Swaps in a minibinder against HesB

A phenylalanine near the N terminus stands out at this site on HesB, an Fe-S cluster assembly protein from Paenibacillaceae, with side chains from a 94-residue helical binder gathered around it. All structures and binding changes here are what a computational model predicts, and none has been observed experimentally.

Target sequence: MDFKMISKNAQYAAEDVLKSHIETAYRAAVGDDACEVSIASAIFDKDGVSFKAIALIFDQGGTIDFTGLIDFDLNVMLLLPEG

Starting binder: SAIEGLIENLEKAIEIVDNAPESEDPNDVIRRIRELLERFIEENPEHADILQQIVARLTVQLKQAVKEGGPQIREKMKAVLRRVIKDAKEALAQ

A model of the two together, with the target as the first chain:
């Protein structure tokens, strides 16, 4: 066993934190609490995290892909598609 | 081994949390932990990429503990560090 499992477990724990913050920010930005966000990918850098995420929309169905950045103070900056 | 070094430095990080003055800003405690772990990474350049990933992911969790706040911030920070120590000890046992 090497550092891979340690890193993967830390990634899962960090992504749970990130998911919560991204979801809160997305819901606030679109004005709709009836959605759930999942992280498609996250790149951890020295200065923060760049992510790709998917919003599942409960009432209408379907998904919305979006990206953003999270700094290490957990400030979320969303890049939402037009619409 | 490098995993034993990681465990030793995470134990030092726990000591930083325990010894920090109660009035100290928890974000400054996190900064000191990051500095400690970054020096460990410099000492282990053959593992630098994966160690940097571990430290970044650990930082997210420590910052979450601070953001949740309340009287248990230090215990939450130590719990984050102990989970990584546990994983590292399990890696050694393999």
């Amino acid at each position: 066993m090497d550092f891979k499992m340690i890193s993967k477990n830390a990634q899962y724990a960090a992504e749970d934190v990130l998911k919560s913050h991204i979801e809160t920010a997305y819901r606030a930005a679109v004005g709709d609490d009836a959605c759930e966000v999942s992280i498609a990918s996250a790149i951890f850098d020295k200065d923060g995290v760049s992510f790709k995420a998917i919003a599942l929309i409960f009432d209408q169905g379907g998904t919305i892909d979006f990206t953003g950045l999270i700094d290490f103070d957990l400030n979320v900056m969303l890049l939402l598609p037009e619409g | 081994s490098a995993i034993e070094g990681l465990i030793e430095n995470l134990e030092k990080a726990i000591e930083i949390v325990d010894n920090a003055p109660e009035s100290e800003d928890p974000n400054d405690v996190i900064r000191r932990i990051r500095e400690l772990l970054e020096r460990f990474i410099e000492e282990n350049p053959e593992h630098a990429d994966i160690l940097q990933q571990i430290v970044a992911r650990l930082t997210v969790q420590l910052k979450q503990a601070v953001k949740e706040g309340g009287p248990q911030i230090r215990e939450k920070m130590k719990a984050v560090l102990r989970r990584v120590i546990k994983d590292a000890k399990e890696a050694l046992a393999q």

That phenylalanine is target F3. Binder helix 3 runs from it along the target's helical surface to H21, passing F44, F72 and L74 on the way. Every swap is made in the binder, on the running best, which is initially the starting design.

Mutant 1. Predicted effect of Q61->L and D87->Q on target engagement: reduced relative to the starting design. In helix 3, L61 keeps the contact with target A13 and adds A14. In helix 4, Q87 still rests against target N9 but loses the aspartate's hydrogen bond, and binder R57 loses its bond to the target S7 backbone. The extra nonpolar contact may not repay these polar losses. Neither swap is kept.

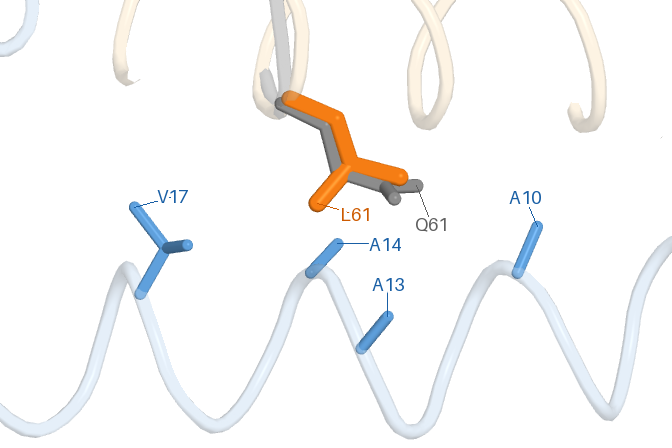
Q61->L beside target A10, A13, A14 and V17, with the old side chain gray, the new one orange and target residues blue. Only one of the repeated predictions is pictured each time, with dashes for its possible hydrogen bonds; the text goes by what most predictions agree on, which may be fewer bonds.

Mutant 2. The V84->A and Q94->R swaps reduce predicted affinity for the target. Shortening residue 84 in helix 4 removes a faint contact with target I6. At the C terminus, R94 gives up target M1 and only grazes M5, while binder Q53 loses its hydrogen bond to the target F44 backbone. These small losses may add up, and the starting design stays.

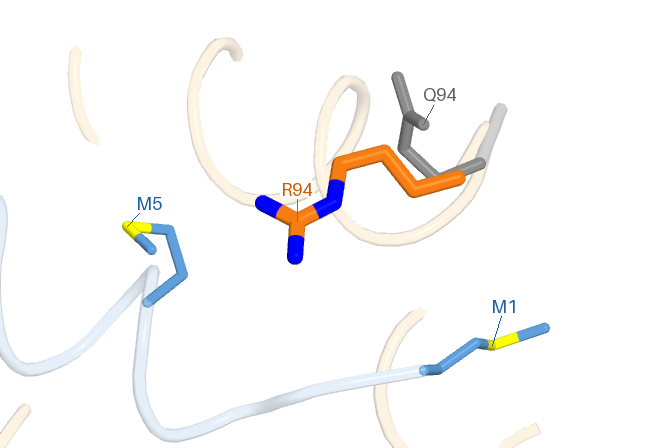
Q94->R with target M1 and M5.

Mutant 3. Carrying D87->E and A91->L, the binder forms a predicted interaction that roughly matches that of the running best. The longer carboxylate at 87 preserves the hydrogen bond to target N9. Further along helix 4, A91 lay against target M1 and I6, whereas the bulkier leucine only brushes D2 and I6. The pair appears tolerated but is not carried forward.

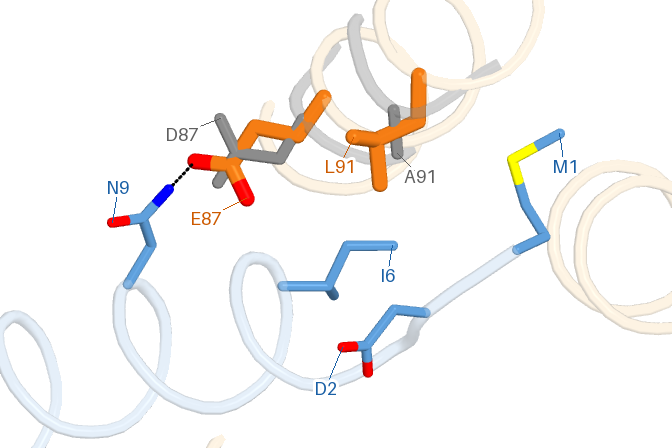
D87->E and A91->L near target M1, D2, I6 and N9.

Mutant 4. Logged I3->V and I50->R. Predicted affinity for the target: worsened. In helix 1, the shorter V3 retains target F3 but no longer reaches D2. In helix 3, R50 meets the same target residues as isoleucine did, F3, K4 and S7, but brings a positive charge next to an aromatic ring and a lysine. Repulsion from target K4 could contribute, as could the trimmed side chain at 3. Both are dropped.

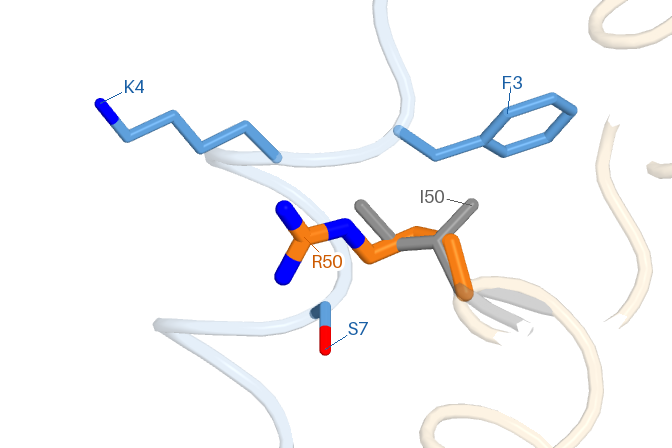
I50->R among target F3, K4 and S7.

Mutant 5. Once I54->E and A56->F are introduced in helix 3, the design becomes a weaker binder in the model. F56 extends beyond target F44 to L18, V49, F72 and L74. E54, however, only skims target I6 and A10, where isoleucine sat firmly against I6 and S7. Binder Q53 and R57 also lose hydrogen bonds to the target backbone. A carboxylate in a largely nonpolar spot is a plausible cost, though the large ring may also displace the helix. The pair is discarded.

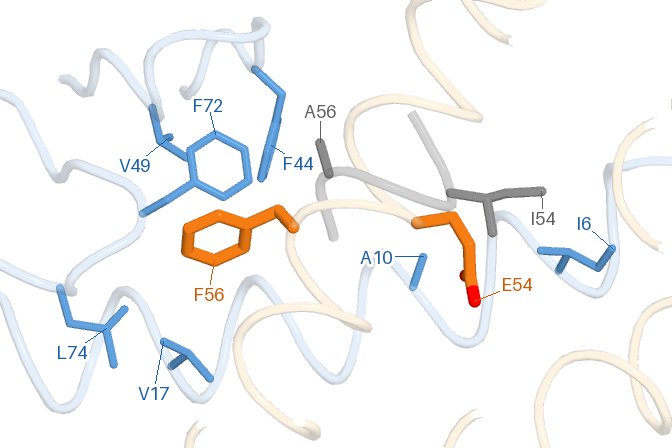
A56->F and I54->E with target I6, A10, V17, F44, V49, F72 and L74.

Mutant 6. Predicted effect of I3->L and L6->F on target engagement: improved relative to the running best. Both helix 1 positions still touch target F3, and L3 exchanges target D2 for the more hydrophobic M1. F6 now offers an aromatic ring to the target's ring, which may give a closer fit. Binder A91 loses contact with target I6, yet this mutant becomes the running best.

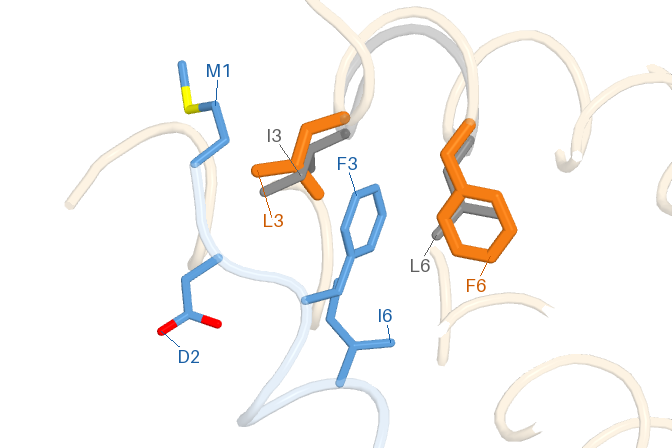
I3->L and L6->F around target M1, D2, F3 and I6.

Mutant 7. The R34->A and K63->E swaps lower the computed affinity. Alanine in helix 2 cannot make the arginine's hydrogen bond to the target K46 backbone. In helix 3, K63 formed a salt bridge with target D73 and lay against F72 and L74; E63 leaves F72 and sets a like charge beside D73. Binder K67 also slips off target H21. Either swap could account for the decline, and neither is kept.

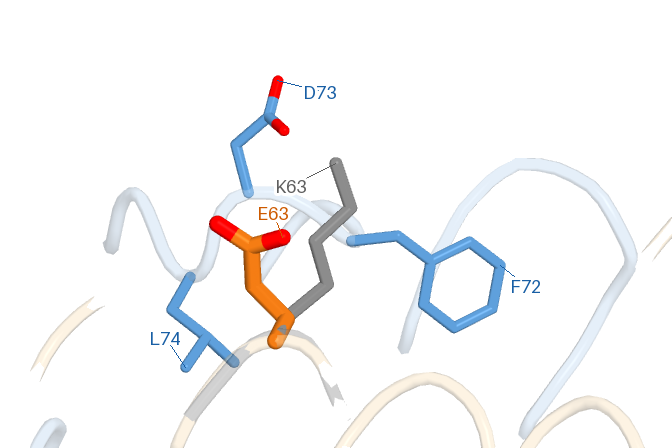
K63->E beside target F72, D73 and L74.

Mutant 8. Carrying Q53->E and A56->I in helix 3, the binder is predicted to interact more strongly than the running best. Residue 53 moves its hydrogen bond from the target F44 backbone to S7, and I56 touches target F72 as well as F44. Meanwhile binder R57 loses its bonds to target S7, and binder T59 leaves F72. The contacts are reshuffled without clearly showing which swap helps. This is the new running best.

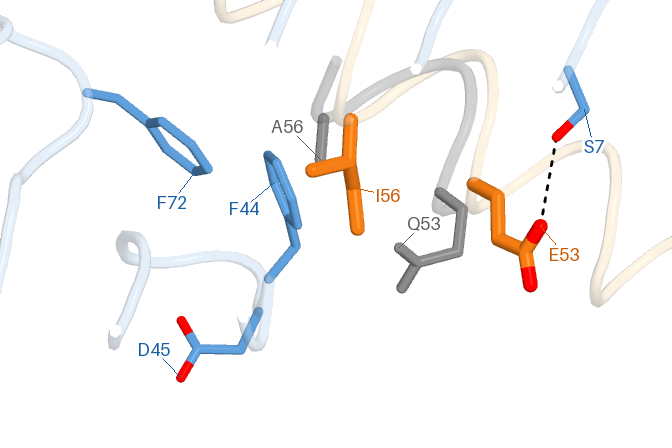
A56->I and Q53->E with target S7, F44, D45 and F72.

Mutant 9. Logged F6->L and Q64->E. Predicted affinity for the target: greatly worsened. The helix 1 reversion keeps contact with target F3 but removes the aromatic ring. In helix 3, E64 retains target V17 and the hydrogen bond to H21, but loses the glutamine's packing against H21 and L74. A charge may be costly on this partly hydrophobic surface, and new contacts elsewhere do not compensate. F6 and Q64 stay.

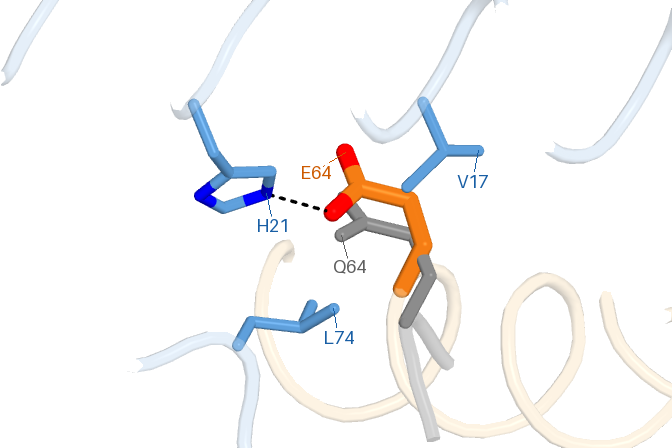
Q64->E near target V17, H21 and L74.

Mutant 10. Once Q61->R and K63->L are introduced in helix 3, the design is expected to be a much weaker binder. R61 touches target A13 as glutamine did, without finding a partner for its charge. L63 lies against target F72 and L74 but cannot form the salt bridge to D73. As in mutant 7, losing this bridge accompanies a decline, although neither mutant isolates it. Both swaps are dropped.

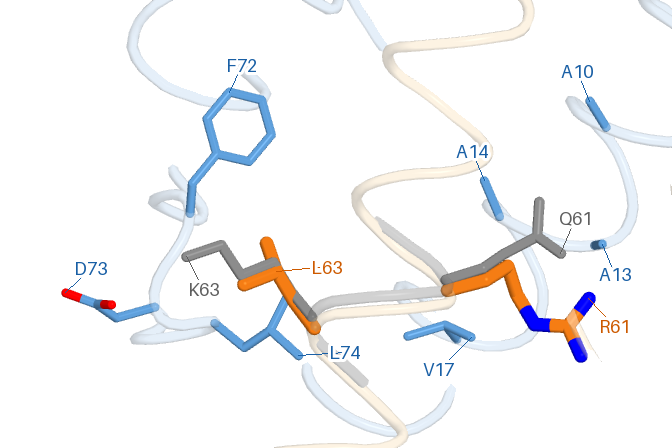
K63->L and Q61->R with target A10, A13, A14, V17, F72, D73 and L74.

Mutant 11. Predicted effect of I56->A and R57->K on target engagement: improved relative to the running best. In helix 3, K57 keeps the arginine's contacts with target A10, Q11, A14 and F44, and adds hydrogen bonds to Q11 and to the side chain and backbone of S7. A56 still reaches target F44 and F72, while binder R34 and T59 gain F72 and binder V60 gains F44. The slimmer pair may let the helix settle more snugly. Both swaps are carried forward.

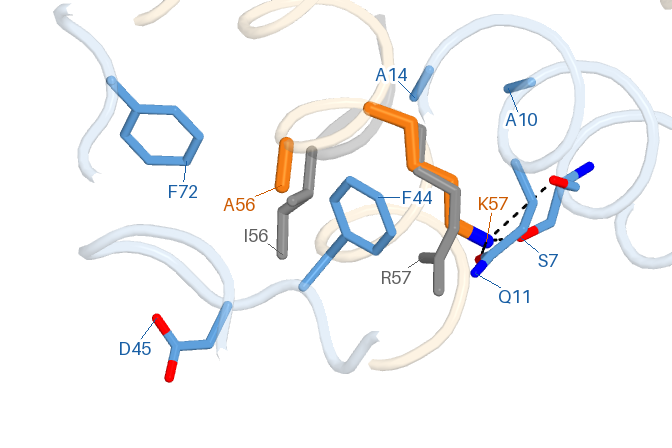
R57->K and I56->A with target S7, A10, Q11, A14, F44, D45 and F72.

Mutant 12. The R31->Q and A65->V swaps are about neutral for predicted affinity. Neither position, in helix 2 and helix 3 respectively, makes a lasting contact with the target before or after, which fits the result. The running best is unchanged.

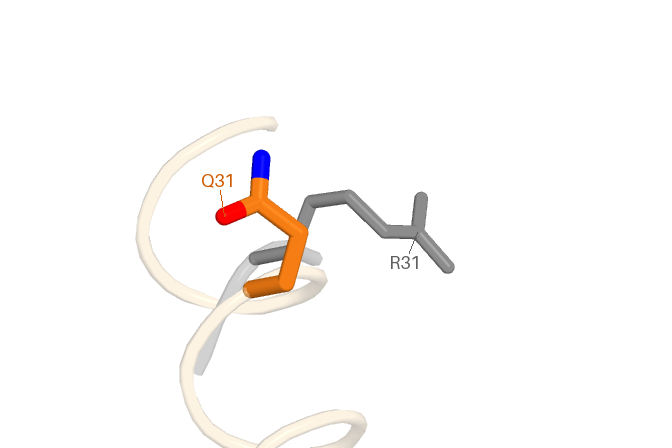
R31->Q, with no target residue near enough to be drawn.

Mutant 13. Carrying D49->E and V84->F, the binder forms a modelled interaction comparable to that of the running best. Residue 49 in helix 3 stays out of contact. In helix 4, F84 reaches target A10, where valine only grazed I6. Elsewhere, binder V60 trades target F44 for L74 and binder A91 regains I6, while binder L3 and D87 lose packing against target M1 and N9. Gains and losses may cancel, and neither swap is adopted.

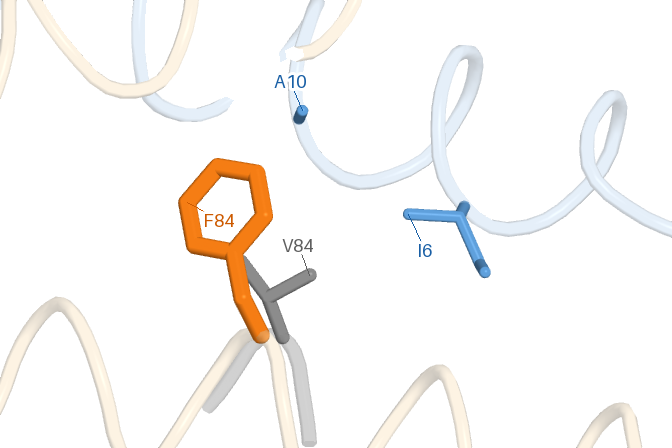
V84->F beside target I6 and A10.

Mutant 14. Logged I50->L and E53->K, both in helix 3. Predicted affinity for the target: roughly maintained. L50 preserves the contacts with target F3 and K4 but leaves S7. K53 loses the hydrogen bond to target S7 and only brushes S7 and F44. That bond therefore looks dispensable here, perhaps because binder K57 also engages the serine. The running best stands.

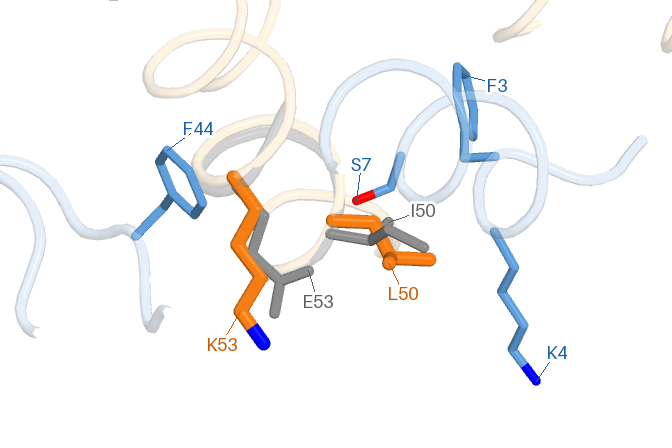
I50->L and E53->K near target F3, K4, S7 and F44.

Mutant 15. Once A2->V and A56->N are introduced, predicted binding becomes weaker. V2 in helix 1 touches target F3 as alanine did. In helix 3, N56 forms hydrogen bonds to the backbone of target F44 and D45 but abandons F72. Binder R34 also loses target F72 and binder K57 loses A14, although binder Q61 gains a bond to the target A10 backbone. The new polar contacts may be a poor trade for nonpolar packing. Both alanines stay.

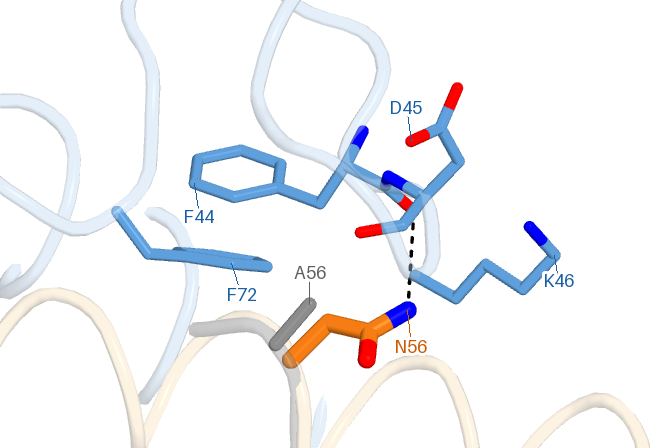
A56->N with target F44, D45, K46 and F72.

Mutant 16. Predicted effect of F6->Y and K57->N on target engagement: greatly reduced relative to the running best. Y6 in helix 1 keeps target F3 and adds I6. In helix 3, the short, neutral N57 retains the lysine's packing partners but none of its hydrogen bonds to target S7 and Q11. Binder D87 also loses target N9, and binder R34 loses F72. The missing bonds are a likely cause, though the tyrosine hydroxyl may contribute. Neither swap is kept.

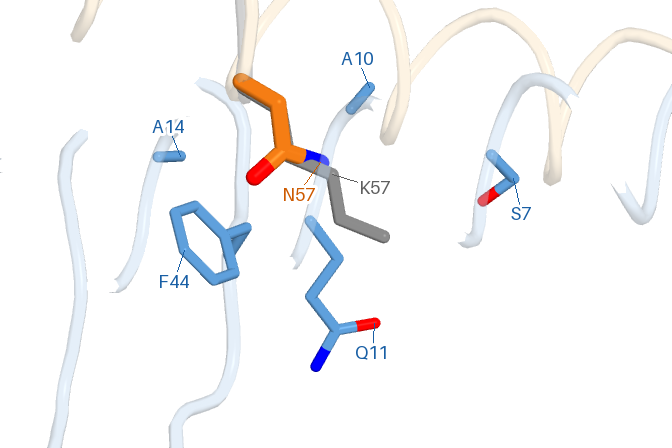
K57->N among target S7, A10, Q11, A14 and F44.

Mutant 17. The H47->V and L51->V swaps leave predicted affinity about the same. Residue 47, in the loop before helix 3, and residue 51, within that helix, both remain against target F3. Small nonpolar side chains seem sufficient on this side of the ring. The running best is retained.

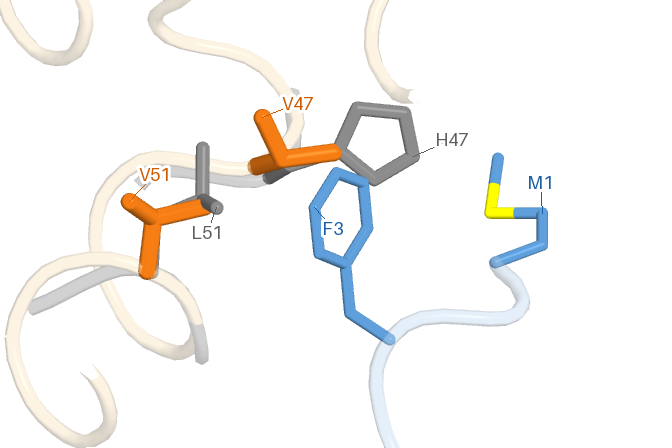
H47->V and L51->V near target M1 and F3.

The overall best is mutant 11, which differs from the start by I3->L, L6->F, Q53->E and R57->K, with position 56 back at alanine. It is predicted to bind far better than the starting design, and the model is confident in its interface.

Final binder: SALEGFIENLEKAIEIVDNAPESEDPNDVIRRIRELLERFIEENPEHADILQEIVAKLTVQLKQAVKEGGPQIREKMKAVLRRVIKDAKEALAQ

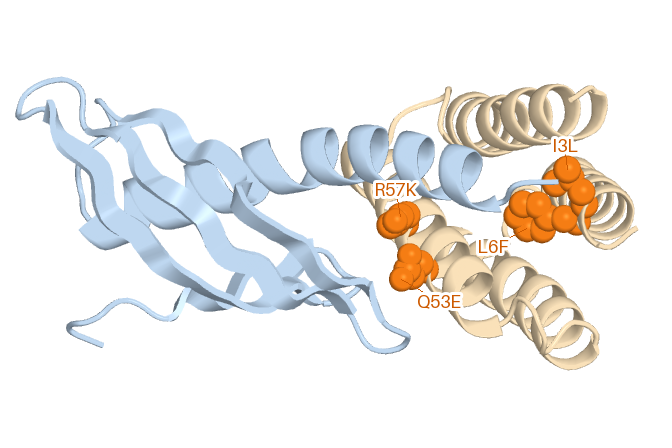
The whole final complex, with the target pale blue, the binder pale orange and side chains that differ from the start as orange spheres.

Because the swaps come in pairs, preferences at single positions are inferences. The predictions favor a hydrophobic enclosure for target F3, with leucine at binder 3, phenylalanine at 6, and nonpolar side chains at 50 and 54. Binder 47 and 51 accept valine. At the center, they favor lysine at 57, long enough to lie across target A10, A14 and F44 while hydrogen bonding to S7 and Q11. Beside it, a nonpolar residue of modest size at 56 suits target F44 and F72, and binder V60 covers the adjoining hydrophobic surface.

Toward the edges, the favored designs keep binder K63 paired with target D73, a neutral Q64 at target H21, binder R34 at the target K46 backbone, and a carboxylate at binder 87 for target N9. The predictions argue against new charges at binder 50, 54, 61 and 64, removing the positive charge at 63, and asparagine at 56 or 57. Extra contacts offer little when they come at the expense of this hydrophobic packing or its main polar partners.